# Changes to a nanobody directed at ribosomal protein uL29

The target was large ribosomal subunit protein uL29 from Puniceicoccales.

Target sequence: MNAKEVAELSLAEIEKKIRDTRHELLELRLRKKTGQLEKSHLLKELRRDVARLETFATSKKKEAVASA

Starting nanobody, numbered sequentially along the chain: DVQLVESGGGLVQPGGSLRLSCAASGRSFSFRMMGWFRQAPGKAREFVVAITSRGRTKDAVSLEGRFTISRDNAKNTVYLQINSLRPEDTAVYYCASSTLPLDVDLSDSGYYLYWGQGTLVTVSS

Predicted structure:
Amino acid sequence: MNAKEVAELSLAEIEKKIRDTRHELLELRLRKKTGQLEKSHLLKELRRDVARLETFATSKKKEAVASA
Amino acid sequence: DVQLVESGGGLVQPGGSLRLSCAASGRSFSFRMMGWFRQAPGKAREFVVAITSRGRTKDAVSLEGRFTISRDNAKNTVYLQINSLRPEDTAVYYCASSTLPLDVDLSDSGYYLYWGQGTLVTVSS
Repeated sequence: MNAKEVAELSLAEIEKKIRDTRHELLELRLRKKTGQLEKSHLLKELRRDVARLETFATSKKKEAVASA
Repeated sequence: DVQLVESGGGLVQPGGSLRLSCAASGRSFSFRMMGWFRQAPGKAREFVVAITSRGRTKDAVSLEGRFTISRDNAKNTVYLQINSLRPEDTAVYYCASSTLPLDVDLSDSGYYLYWGQGTLVTVSS
């Protein structure tokens, strides 16, 4: 999913994506500890993805508040 | 956890068509990128085609567009339509999945965390 596709998600979908991505961070940490992670930089990439998703979520929350 | 089960493999004649299915279990199917890879006997696993959660696709150029991926989020299933089958398409076809969608190379098998056991496609002359 690229940034254009993320921009099309609802707030609820983005929040769910963040939770799912954080669960995968735990899986990747376990794989790294057991030597089963080929791409060691995936943890850094996934953390960056969460930060980008959180930025989108904040923007959508501001839109919802502003309409009140 | 995600579990992937491929089906639809079998023996087909050159020039024929075949549709493979991959049933996914687990959560978050609608956010997963899904890919198809294949491995012929004695060869390395190679990328065939992938689809993002929102429907954007990438296919291997060397396969000349003969392989088309689609997804049905209501059934948690992805499909691989294979047309104009050739003997060199004989391989075990694997379904793969990940939720690492942002700006990744869909053709890089290292970004796929979950893999099925594969389904054999045999194209005989």

All structures and binding outcomes were computed with a model, and none was measured.

## Tyr114Arg

The Tyr114Arg mutant was predicted to bind the target worse than the starting nanobody, which served as the working design. Tyr114, in CDR3, had only grazed the target's Glu24, Glu27 and Arg31. Arginine might have paired with the glutamates or been repelled by Arg31, but the mutant could not be placed reliably, leaving the cause unresolved. The change was discarded.

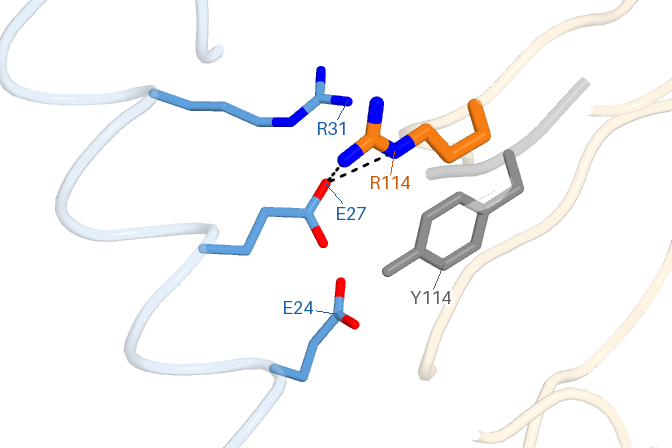
Tyr114Arg near Glu24, Glu27 and Arg31, with the old side chain in gray, the new one in orange and these target residues in blue. Dashes in these pictures mark polar contacts in a single prediction; only those that persist from model to model count as bonds in the text.

## Ser28Asp + Arg54Tyr

The predicted outcome for Ser28Asp + Arg54Tyr, relative to the working design, was a loss. Ser28 in CDR1 had hydrogen-bonded to the target's Asp20, while Arg54 in CDR2 had rested against its Met1, Glu5 and Leu9. An aspartate facing Asp20 could have introduced repulsion, but no dependable arrangement emerged and neither change could be singled out. Both were dropped.

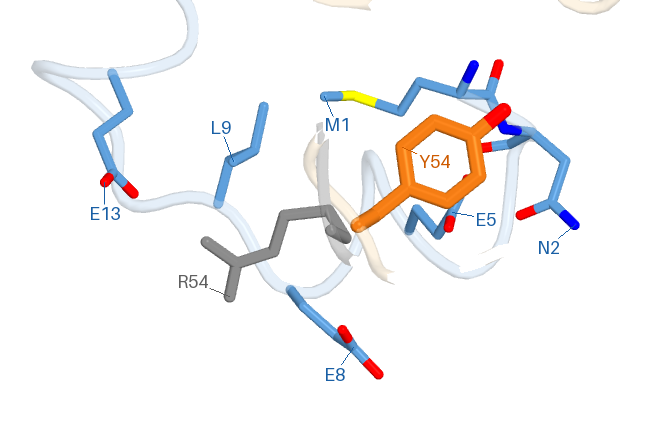
Arg54Tyr, overlaid on the earlier design's pose, with target Met1, Asn2, Glu5, Glu8, Leu9 and Glu13.

## Ser53Arg

Predicted affinity after Ser53Arg stood below that of the working design. The CDR2 serine had made only marginal contact with the target's Met1. The much longer arginine may have lacked room, although the mutant's position on the target was too uncertain to show this. Serine was retained.

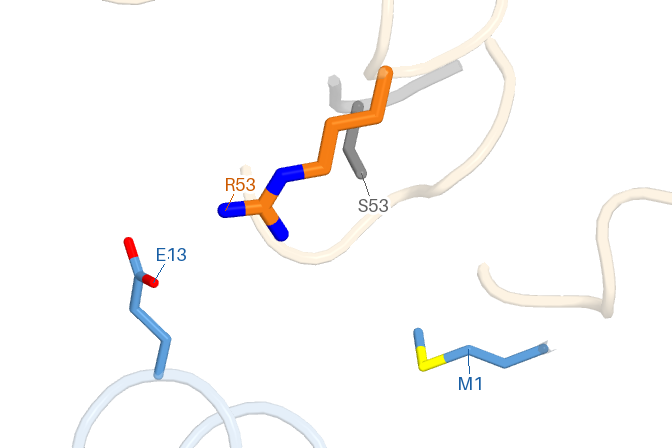
Ser53Arg beside target Met1 and Glu13.

## Met33Asp + Val104Asn

The Met33Asp + Val104Asn mutant was predicted to bind better and became the working design. In CDR1, Met33 had made no consistent contact, whereas Asp33 hydrogen-bonded to the backbone of the target's Met1. In CDR3, Val104 had brushed target Glu45, and Asn104 had no steady partner.

Elsewhere, the binder's Arg27 gained a salt bridge to Glu27, Thr52 packed against Glu5 and Pro101 against Asp49. Its Asp1 no longer lay near the like-charged Glu27, although Phe31 lost contact with Glu13 and Leu102 with Met1. A carboxylate anchoring the start of the target chain was a plausible source of the gain, but the two changes were not tested separately.

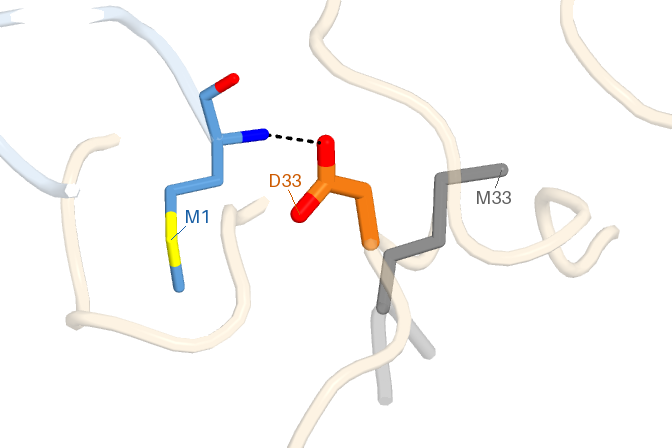
Met33Asp next to target Met1.

## Arg27Met + Tyr112Ala

Against the new working design, the computed outcome for Arg27Met + Tyr112Ala was a large loss. Arg27 in CDR1 had lain against the target's His23 and paired with its Glu27, a salt bridge methionine cannot form. Tyr112 in CDR3 had bonded through its backbone to target Lys39, and its ring may have supported the loop. The modelled complex was too uncertain to apportion the loss, and neither change was kept.

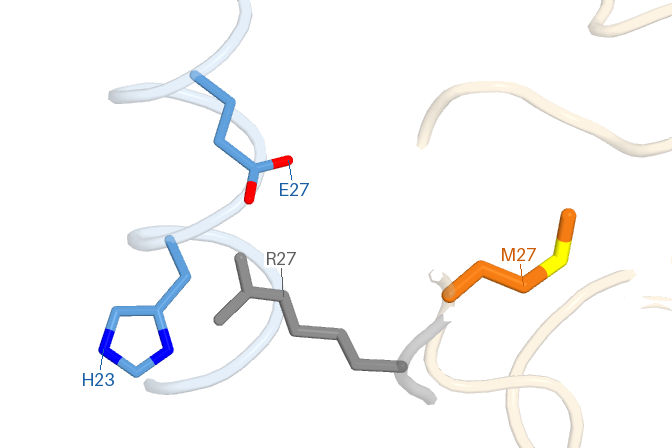
Arg27Met, superposed on the earlier design's pose, with target His23 and Glu27.

## Leu100Tyr + Leu102Glu

Predicted affinity after Leu100Tyr + Leu102Glu fell far below that of the working design. Of these CDR3 residues, Leu100 had lightly touched the target's Leu46, and Leu102 had packed against its Asp49 and Arg52. Glutamate near Asp49, or a bulky ring at position 100, might have disturbed the fit, but no trustworthy placement was obtained. Both leucines remained.

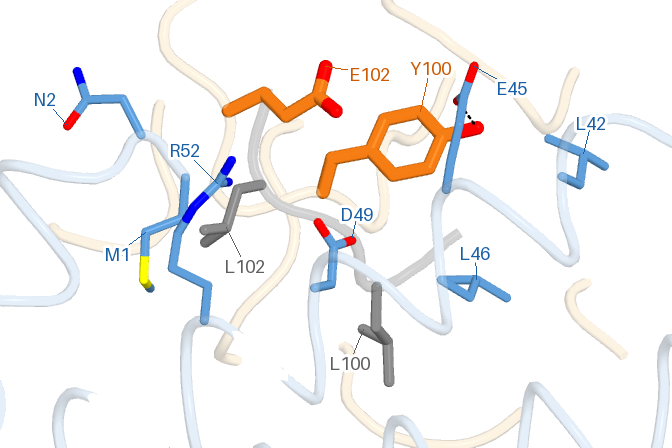
Leu100Tyr and Leu102Glu with target Met1, Asn2, Leu42, Glu45, Leu46, Asp49 and Arg52.

## Pro101Gly

The Pro101Gly mutant was predicted to bind far better and was adopted as the working design. Pro101 in CDR3 had pressed against the target's Asp49, whereas glycine only skimmed Met1, Lys17, Leu46 and Asp49. The new contacts came from its neighbour, Leu100, which formed backbone hydrogen bonds to target Lys17 and Glu24 and also packed against Glu24.

The binder's Phe31 gave up a backbone bond to Lys17, and Tyr114 its packing against Glu24. Since proline restricts the backbone and glycine frees it, the loop had probably become able to settle more closely against the target helix.

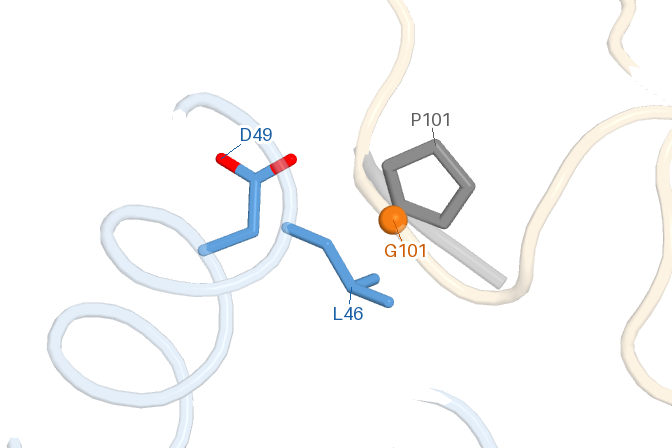
Pro101Gly near target Leu46 and Asp49.

## Gly110Arg

The modelled outcome for Gly110Arg, compared with the glycine-101 working design, was a loss. The backbone of Gly110 in CDR3 had hydrogen-bonded to the target's His41, while arginine merely brushed Lys39, His41 and Leu42. A large cation beside Lys39 may have displaced the loop.

Further along the interface, the binder's Asp103 exchanged bonds to the backbone of target Met1 and Asn2 for one to Ala3 and a salt bridge with Arg52, and Leu102 reached Leu53. These contacts apparently did not compensate, and glycine stayed.

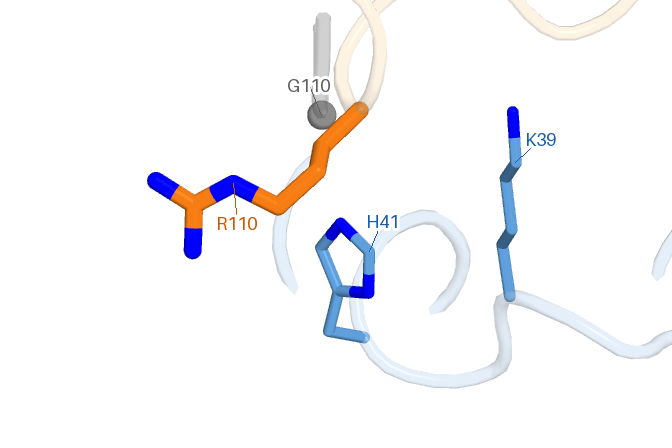
Gly110Arg beside target Lys39 and His41.

## Thr99Met + Asp103Gln

Computed affinity after Thr99Met + Asp103Gln, both in CDR3, stood far below that of the working design. Thr99 had packed against the target's Glu24 and Leu42, but methionine retained only Leu42. Gln103 kept a backbone-to-backbone bond with target Met1 and removed a like-charge approach to Glu5, yet lacked the aspartate's side-chain bonds to the Met1 and Asn2 backbone.

The binder's Ser109 and Gly110 also lost their bonds to Lys39 and His41, suggesting a wider disturbance of the loop. The pair was rejected.

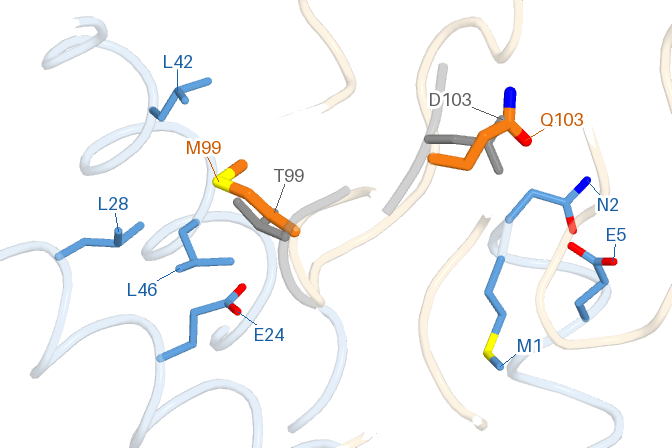
Thr99Met and Asp103Gln with target Met1, Asn2, Glu5, Glu24, Leu28, Leu42 and Leu46.

## Ser109His + Tyr114Phe

The Ser109His + Tyr114Phe mutant was predicted to bind about as well as the working design, which was left unchanged. His109 preserved the serine's bond to target Lys39, as befits a contact made by the CDR3 backbone. Phe114, lacking a hydroxyl, lost the tyrosine's hydrogen bond to target Glu24 and only grazed Glu24 and Arg31. That bond seemed dispensable, unless the histidine had offset its loss.

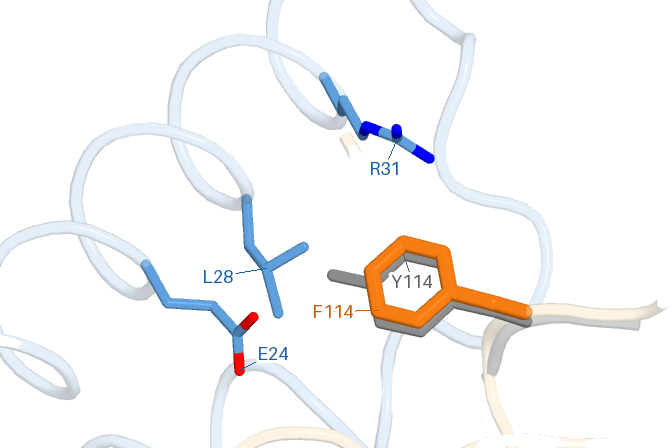
Tyr114Phe near target Glu24, Leu28 and Arg31.

## Arg32Gly + Thr99Tyr

For Arg32Gly + Thr99Tyr, the predicted outcome was a large loss against the working design. Glycine abolished the salt bridge from CDR1 to the target's Glu24. Tyr99 packed against target Leu42 and Leu46 and hydrogen-bonded to Glu45, but no longer rested on Glu24. The binder's Ser28 also lost its bond to Asp20, which Ser30 took up. Removing two contacts with Glu24 at once probably outweighed the additions, and neither change was retained.

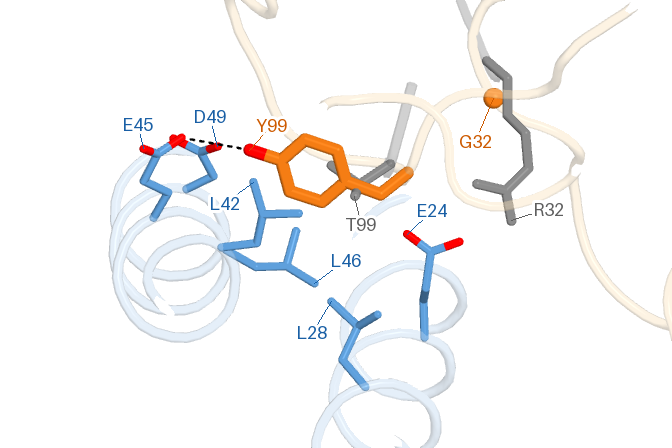
Arg32Gly and Thr99Tyr with target Glu24, Leu28, Leu42, Glu45, Leu46 and Asp49.

## Arg54Gly

Predicted affinity after Arg54Gly was level with that of the working design. The CDR2 arginine had covered the target's Met1, Glu5 and Leu9, while glycine kept only a faint contact with Glu5. This packing therefore appeared to contribute little on balance, despite its extent. With no gain, the change was not carried forward.

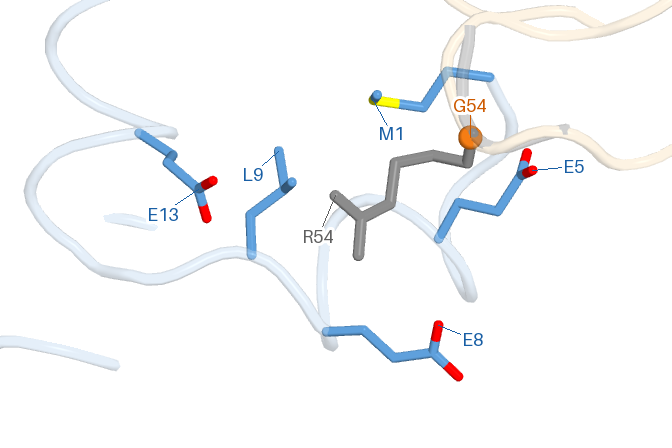
Arg54Gly with target Met1, Glu5, Glu8, Leu9 and Glu13.

## Ser28Gln

The Ser28Gln mutant was predicted to bind worse than the working design and was set aside. Ser28 had both packed against and hydrogen-bonded to the target's Asp20, but glutamine kept only the packing. Its amide probably reached too far to substitute for the short hydroxyl. The binder's Asp103 again left the Met1 and Asn2 backbone for Arg52.

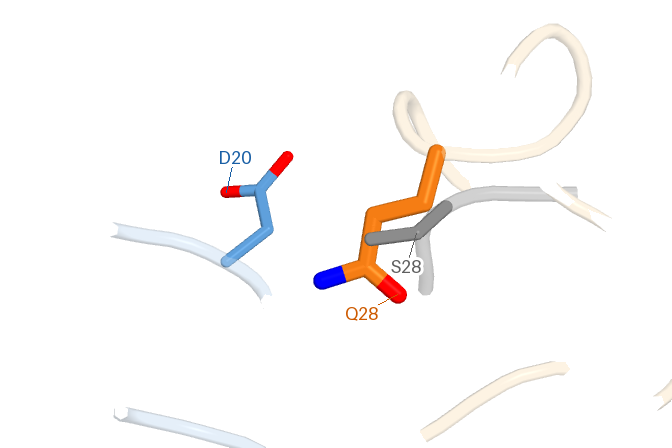
Ser28Gln facing target Asp20.

## Ser28Gly

The computed outcome for Ser28Gly was a loss relative to the working design, so serine remained. Glycine scarcely contacted the target's Asp20, although the binder's Arg27 now packed against it. A longer side chain and an absent one had both forfeited the hydrogen bond, suggesting that this CDR1 position favored a small donor.

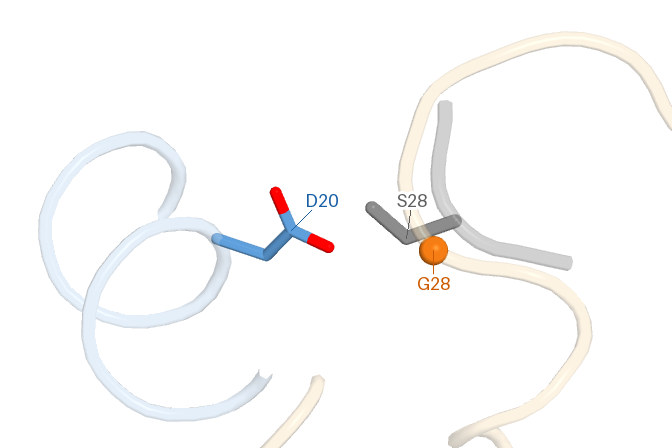
Ser28Gly facing target Asp20.

## Arg27Leu + Leu113Val

Modelled affinity after Arg27Leu + Leu113Val lay below that of the working design. Leu27 lost the arginine's packing against the target's His23. In CDR3, Leu113 had spanned a hydrophobic patch formed by target Leu28, Leu37 and Leu42. The shorter valine reached only Leu28, though its backbone bonded to Arg31, and the binder's Asp1 lost a salt bridge to that same arginine. Reduced packing at either site could have accounted for the decline, and both changes were discarded.

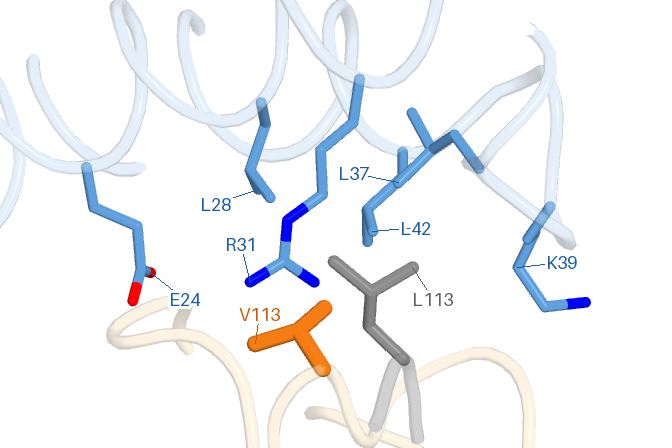
Leu113Val with target Glu24, Leu28, Arg31, Leu37, Lys39 and Leu42.

## Arg32Tyr + Tyr112Trp

The Arg32Tyr + Tyr112Trp mutant was predicted to bind far worse than the working design and was not kept. Tyrosine could not reproduce the salt bridge from Arg32 to the target's Glu24, and tryptophan enlarged a residue whose backbone had bonded to target Lys39. No credible docking geometry emerged. Each position had also been altered in an earlier large predicted loss, so either could have been responsible.

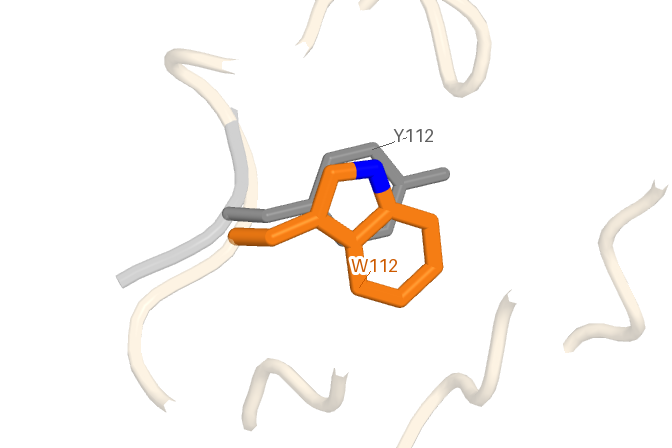
Tyr112Trp, with no target residue near enough to be drawn.

## Phe31Arg + Arg54His

The predicted outcome for Phe31Arg + Arg54His was a loss, and the working design stood. Phe31 in CDR1 had lain against the target's Lys16 and Lys17. Arginine formed a salt bridge to Asp20, but lost the Lys17 packing and brought a positive charge close to Lys16. His54 retained only target Met1, and the binder's Ser28 and Thr52 lost their bonds to Asp20 and Glu5. Because Arg54Gly had been tolerated, position 31 was the likelier cause, although a specific effect of histidine was not excluded.

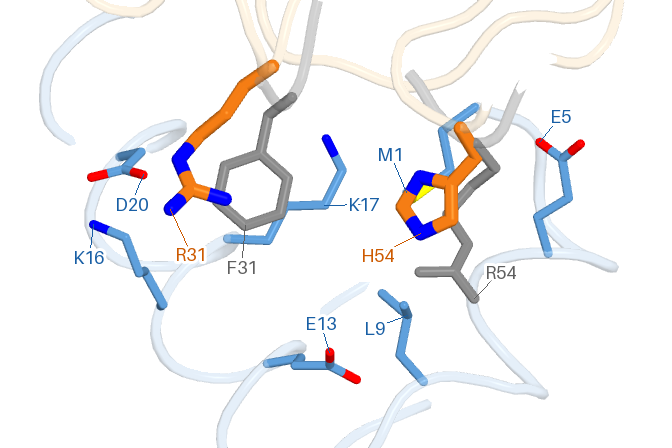
Phe31Arg and Arg54His with target Met1, Glu5, Leu9, Glu13, Lys16, Lys17 and Asp20.

## The resulting design

The best design carried Met33Asp + Pro101Gly + Val104Asn. It was predicted to bind far better than the starting nanobody, with a confidently modelled interface.

Final sequence: DVQLVESGGGLVQPGGSLRLSCAASGRSFSFRDMGWFRQAPGKAREFVVAITSRGRTKDAVSLEGRFTISRDNAKNTVYLQINSLRPEDTAVYYCASSTLGLDNDLSDSGYYLYWGQGTLVTVSS

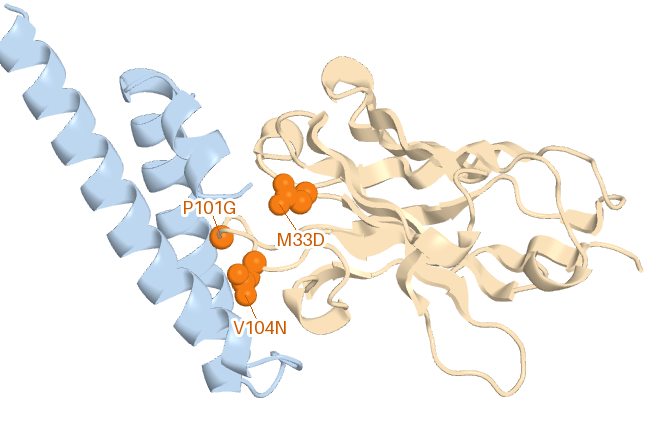
The whole final complex, with the target in pale blue, the binder in pale orange and side chains differing from the start as orange spheres.

## What the predictions favored

The predictions favored a CDR3 able to bring its backbone against the target. The clearest evidence was glycine at binder position 101, which accompanied bonds from Leu100 to target Lys17 and Glu24. Glycine was also preferred to arginine at 110, beside target His41, and serine to glutamine or glycine at 28, opposite target Asp20.

Support for the other preferences came from paired changes and was less certain. Target Glu24 appeared best served by arginine at binder position 32 and a compact threonine at 99, and the target's first residues by aspartates at 33 and 103. Packing favored Phe31 against the target's Lys16 and Lys17, Leu102 against its Asp49 and Arg52, and Leu113 against its leucine patch. Arg27 and Tyr112 were also best left in place, whereas the Arg54 side chain and the Tyr114 hydroxyl seemed to matter little.

The predictions argued against introducing arginine at 31, 53, 110 or 114, despite the target's many acidic residues, and against placing carboxylates opposite its Asp20 or Asp49. Above all, they favored preserving short hydrogen bonds and a close backbone fit over trading them for longer side chains.